# Shaping a minibinder for a Streptomyces DUF4279 protein

The target is a DUF4279 domain-containing protein from Streptomyces, possibly just one domain of it. Its site combines strands, a short helix and neighboring loops. Every structure and outcome described here is computed, not measured.

Target sequence: MLSESDEGLAMESDASMQAPQDWVLTDVALIIKSPGLDSTMLTRCLGITPTLVVEPGTDPRDPAGEWRFQCDERTTRDFRQQLDIVLSSVEPKQGELQRLSSGGYDVHLRVYGFTHDEAFIGFSHEEWERISGLGVSLELAPNTNAR

Starting binder: MRKIRVRDEDNGVVIEDNGDVEIEVIELGENMVRLRLTLPKKMDGDYFIPIRYVPPEELEEEEQ

This is the structural model for those sequences.
Amino acid sequence: MLSESDEGLAMESDASMQAPQDWVLTDVALIIKSPGLDSTMLTRCLGITPTLVVEPGTDPRDPAGEWRFQCDERTTRDFRQQLDIVLSSVEPKQGELQRLSSGGYDVHLRVYGFTHDEAFIGFSHEEWERISGLGVSLELAPNTNAR
Amino acid sequence: MRKIRVRDEDNGVVIEDNGDVEIEVIELGENMVRLRLTLPKKMDGDYFIPIRYVPPEELEEEEQ
Repeated sequence: MLSESDEGLAMESDASMQAPQDWVLTDVALIIKSPGLDSTMLTRCLGITPTLVVEPGTDPRDPAGEWRFQCDERTTRDFRQQLDIVLSSVEPKQGELQRLSSGGYDVHLRVYGFTHDEAFIGFSHEEWERISGLGVSLELAPNTNAR
Repeated sequence: MRKIRVRDEDNGVVIEDNGDVEIEVIELGENMVRLRLTLPKKMDGDYFIPIRYVPPEELEEEEQ
């Protein structure tokens, strides 16, 4: 019986109500990318001061510019609070985010953090509905580099 | 929950999804994977994504 072990992957369906145990130094960000990104326009349109702006062409391996609003450990170490802060800040502008996405911008919510070889992340149904309601994609970026 | 096998000859990754979310691997590195999820409008209950790196010798297995 190959790969018939489900015990390590899905046995605890209720664990998703807590921050992932295996993810550390998490951050949650709303990210907008475009080859012709105008960060001043985005800041004005969204009414949100970005935490990071990368002008187009700054990185030759990824020439798109980036506008980012991020919550990380400097504000709170709690993943749930990070997610809530970012969602609360951007939800009033979900219509603008959806128009940007329809207009060709890459708009996504990113969850980043360090994990072990076997890790998980969970979202409550309420959190999931909030993310889905933004109309943006969700990006998960686990990093297993322990050192 | 359903399993999705993401295969990399050097750094296997197994990702389990619940079947309601489309998952795309947009970058696969030595110590990191980037996953892009296309979200449904509604979910019944919590969503749980286990991520497990699989040794290379197990990556050539056929699907279950």

Changes are always made in the 64-residue binder, while residues numbered above 100 belong to the target. Each candidate is compared with the baseline, the best design so far.

## The paired strands and nearby loops

Q: Binder I51 pairs its strand backbone with target A119 and rests against P142. What does I51N do?

A: Predicted binding is weaker, and no reliable pose emerges. Asparagine could make the same backbone bond, so the likely cost is losing nonpolar contact with P142.

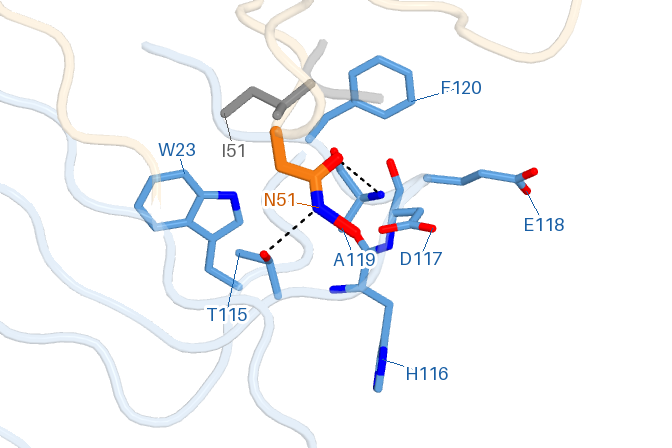
I51N near target D117, E118, A119 and F120, with the old side chain gray, the new one orange and target residues blue. Only one of the repeated predictions is pictured each time, with dashes for its possible hydrogen bonds; the discussion ignores those that don't recur across predictions.

Q: Loop residue N31 hydrogen-bonds through its backbone to target T144 and touches N145. How does N31S fare?

A: The change is computed to be favorable and enters the baseline. Serine keeps the same contacts, while binder P50 gains one with target F120 and binder I26 loses one with E139. These shifts offer no clear explanation.

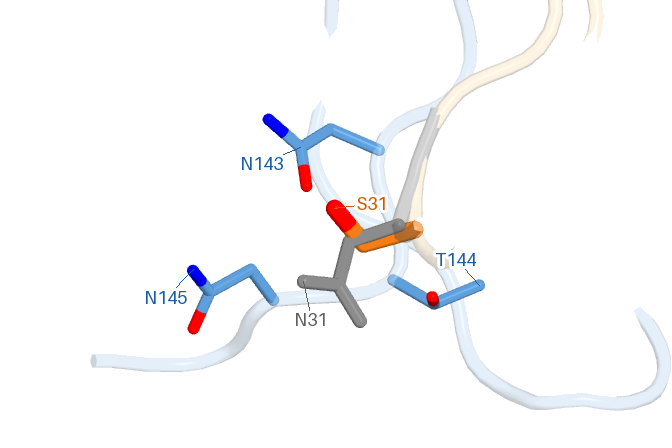
N31S beside target N143, T144 and N145.

Q: Strand residue L35 pairs with target L140. In the following loop, the backbones of P40 and M43 bond to S132 and H125, and M43 touches W128. What about L35N, P40G and M43P together?

A: They are predicted to destabilize the complex greatly, leaving its arrangement uncertain. A polar strand residue or altered loop flexibility could be responsible, but the effects cannot be separated.

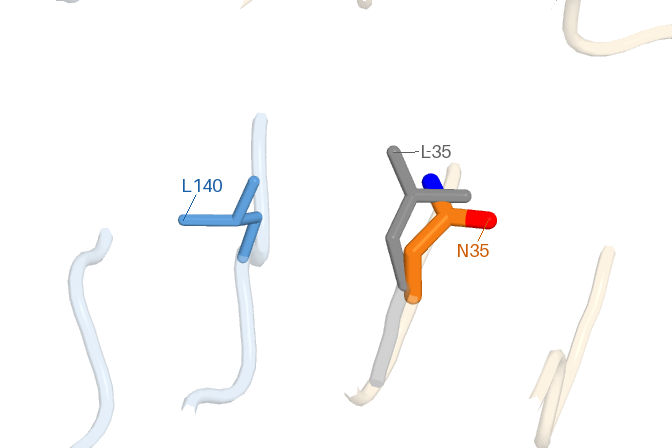
L35N beside target L140.

Q: Next to L35, R36 forms salt bridges with target D106 and E139 and touches S137. On the other paired strand, R52 lies against E118. What follows from L35A, R36E and R52L?

A: Predicted affinity decreases sharply, with no dependable pose. Glutamate at 36 would face two acidic groups, a plausible penalty, though the other changes may matter too.

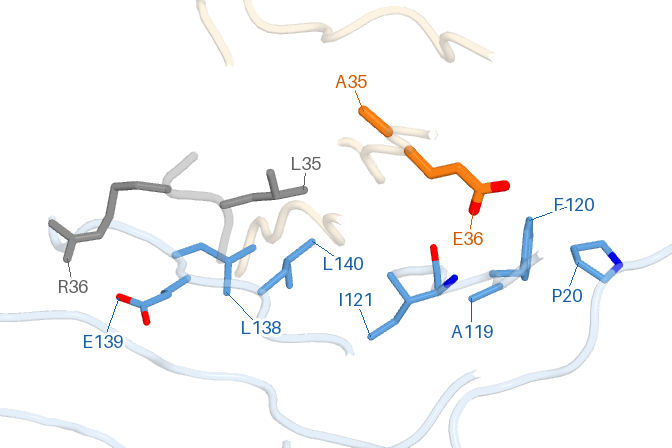
R36E and L35A laid onto the baseline pose, near target I121, L138, E139 and L140.

Q: Strand residue Y53 pairs with target D117, touches D117 and T144, and hydrogen-bonds to the P142 backbone. What happens with Y53F?

A: The predicted effect is positive, and F53 is carried forward. It retains the pairing and packs against P142 and T144, while binder I49 loses contact with I121. The ring apparently serves better here without its hydroxyl.

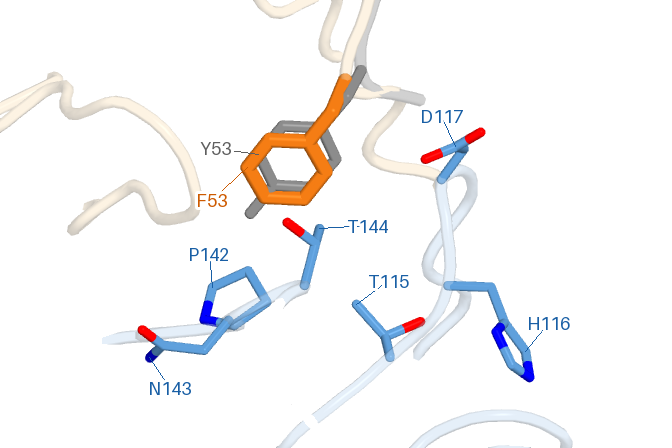
Y53F among target D117, P142 and T144.

Q: Consider L35N, R52Q and F53S, where the old residues meet target L140, E118, and the D117, P142 and T144 patch, respectively. How does this candidate compare?

A: Predicted binding is much weaker, and the binder cannot be placed reliably. Losing two hydrophobic side chains may explain it. All three candidates altering L35 fare badly, but none alters it alone.

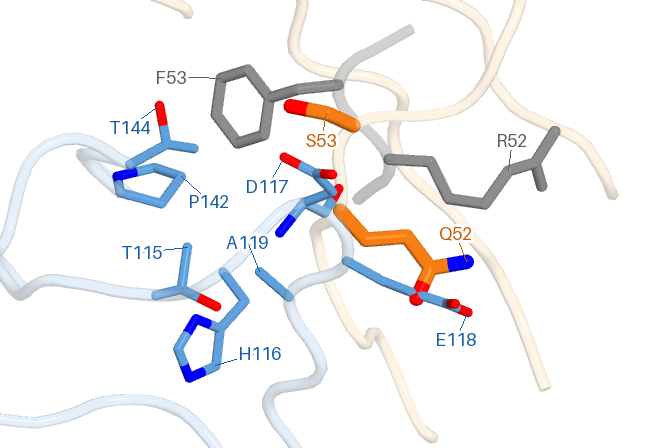
F53S and R52Q laid onto the baseline pose, near target D117, E118, P142 and T144.

## Around the target's helix

Q: Loop residue M43 leans on target W128 and bonds through its backbone to H125. What does M43S do?

A: Predicted affinity is essentially unchanged, so M43 stays. Serine preserves both contacts and adds a hydrogen bond to H125, suggesting that methionine's length is dispensable.

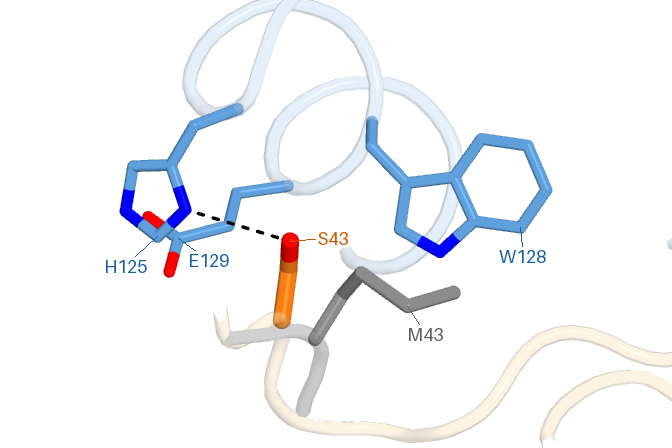
M43S near target H125, W128 and E129.

Q: In the same loop, D46 touches target S124 and hydrogen-bonds to the H125 backbone. And if we make D46Q?

A: This is computed to be unfavorable. Glutamine still touches S124 but drops the bond. Binder R36 also loses a hydrogen bond to S137, and I49 its contact with L140. A short, negative side chain may suit the start of the helix in this baseline.

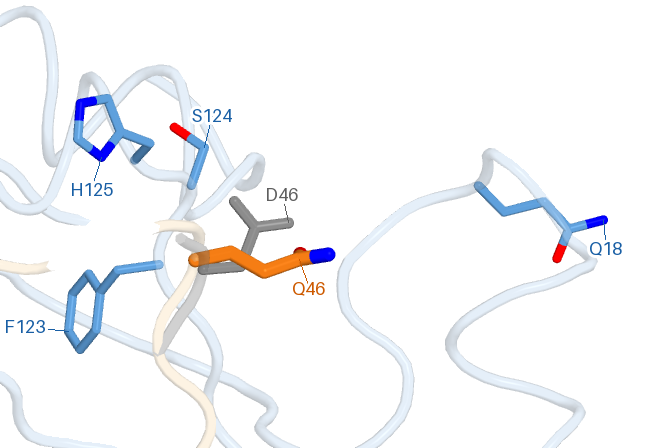
D46Q near target F123, S124 and H125.

Q: Strand residue Y47 pairs with target F123 and sets its ring against W128. What is the effect of Y47G?

A: The predicted effect is strongly negative, with no trustworthy pose. Glycine offers W128 no side chain and probably loosens the strand too.

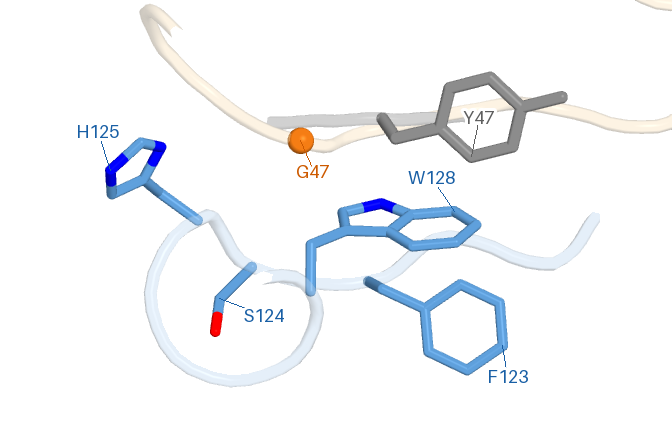
Y47G near target F123, H125 and W128.

Q: Return to D46, with its contacts to target S124 and H125. How does D46N perform?

A: Predicted binding is weaker. Asparagine keeps both contacts, although binder R36 loses its bond to S137 and P40 its contact with W128. The H125 bond alone therefore seems insufficient, and charge may contribute.

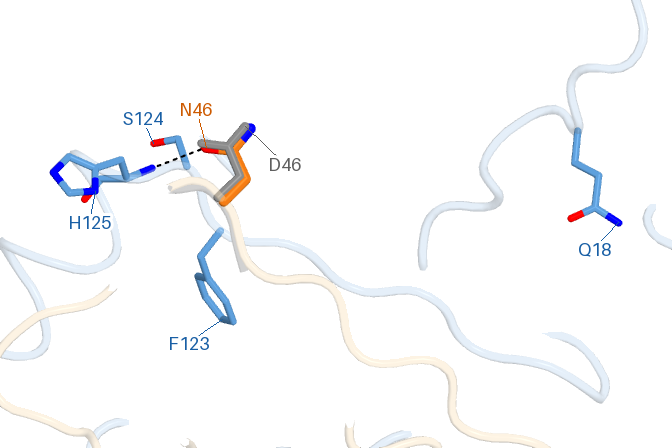
D46N near target F123, S124 and H125.

Q: Loop residue P40 rests on target W128, and its backbone bonds to S132. What comes of P40Y?

A: The predicted effect is neutral, and P40 remains. Tyrosine only grazes those two residues, so proline's contacts seem to contribute little.

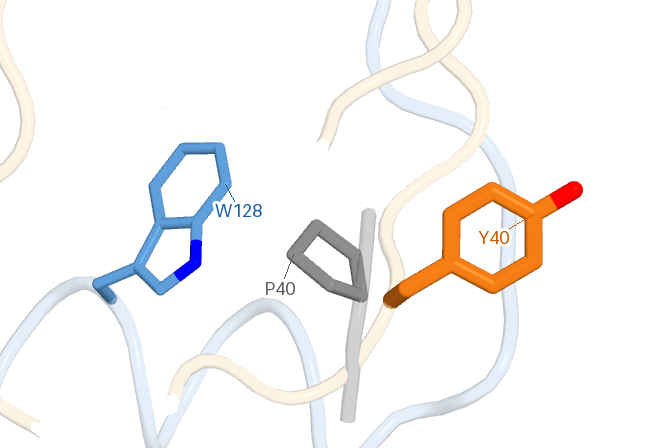
P40Y beside target W128.

## Across the strands and the helix face

Q: Strand residue V33 both pairs with and packs against target P142. What does V33M bring?

A: It is predicted to destabilize the complex. Methionine keeps both contacts, and binder R34 and K41 gain contacts with E139 and S132, but I51 loses P142. The long, unbranched side chain may displace I51.

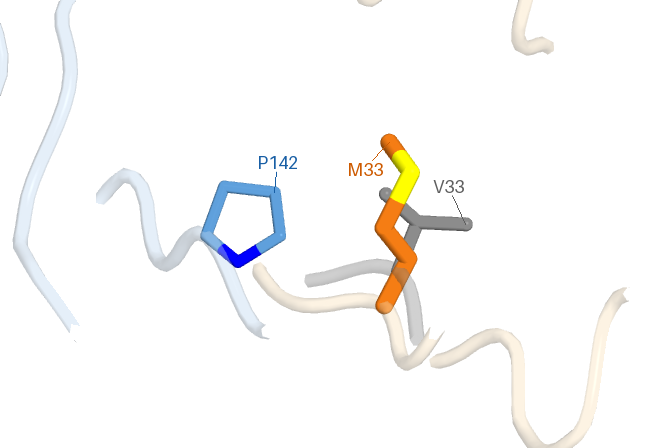
V33M beside target P142.

Q: V33 meets target P142, Y47 meets F123 and W128, and strand residue P50 touches F120. What happens with V33L, Y47F and P50N combined?

A: Predicted affinity increases greatly, and all three join the baseline. L33 and F47 preserve their predecessors' contacts. N50 still touches F120 and adds a hydrogen bond to E118, while binder R34 gains packing against E139. The new bond, or relief from proline in a strand, could help, but no single change can take the credit.

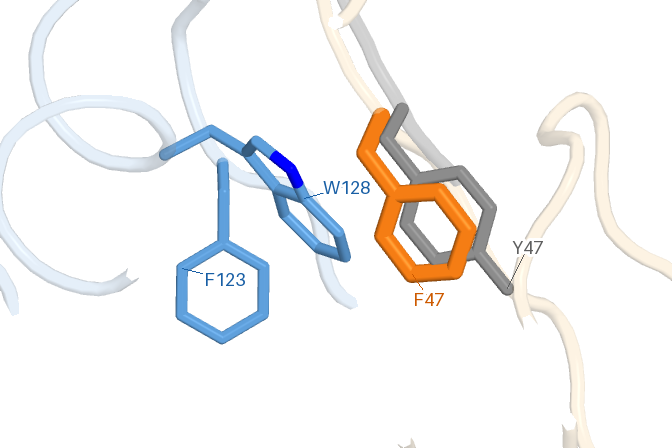
Y47F beside target F123 and W128.

Q: R52 lies against target E118. How does R52K compare?

A: Predicted binding is about the same, and R52 is retained. Lysine also touches E118, and binder L39 picks up S137. Either long, positive side chain seems suitable.

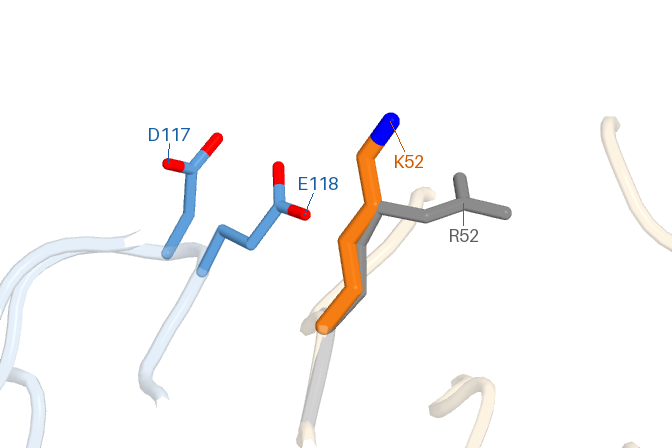
R52K near target D117 and E118.

Q: Strand residue R34 forms a salt bridge with target E139, loop residue L39 touches W128, I131, S132 and L138, and F47 meets F123 and W128. What about R34Q, L39V and F47M?

A: The combination is computed to be unfavorable. Q34 makes a hydrogen bond in place of the salt bridge, V39 trades L138 for S137, and M47 keeps its contacts without a ring. Any of these could account for the decline.

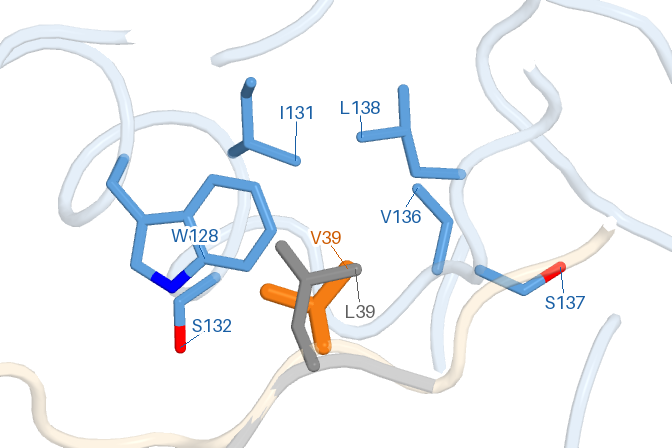
L39V among target W128, I131, S132, S137 and L138.

Q: D46 still touches target S124 and bonds to the H125 backbone. What does D46Q do in the current baseline?

A: This time predicted affinity holds steady, and D46 stays. Glutamine again loses the bond, and binder L39 loses L138, but the backbone of binder G45 now bonds to H125. That may compensate, so the preference for aspartate appears to depend on context.

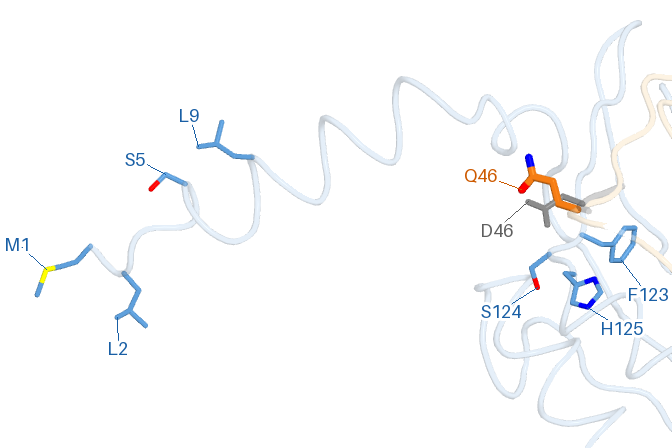
D46Q near target F123, S124 and H125.

## What the target wants

The best design carries N31S, V33L, Y47F, P50N and Y53F. Its predicted binding is much stronger than the starting binder's, and its interface is modelled with confidence.

Final binder: MRKIRVRDEDNGVVIEDNGDVEIEVIELGESMLRLRLTLPKKMDGDFFINIRFVPPEELEEEEQ

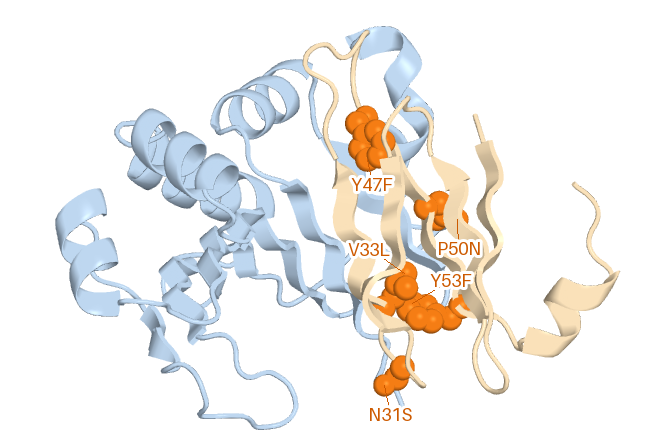
The final complex, with the target pale blue, the binder pale orange and side chains that differ from the start as orange spheres.

The predictions favor two binder strands that pair with the target's backbone: positions 33, 35 and 37 with P142, L140 and L138, and positions 47, 49, 51 and 53 with F123, I121, A119 and D117. These positions appear to suit hydrophobic side chains, notably L33, I51 and F53 around P142, and a ring at 47 that joins L39 against W128.

The favored design also sets arginines at 34 and 36 against the acidic patch of D106 and E139, with N50 and a long, positive residue at 52 beside E118. Serine is preferred over asparagine at 31, and aspartate is the safest choice tried at 46. Positions 40 and 43 tolerate tyrosine and serine, respectively.

The predictions argue against glycine at 47, asparagine at 51 and methionine at 33. On the less certain evidence of combined changes, they also discourage small or polar residues at 35 and 53, and a negative charge at 36.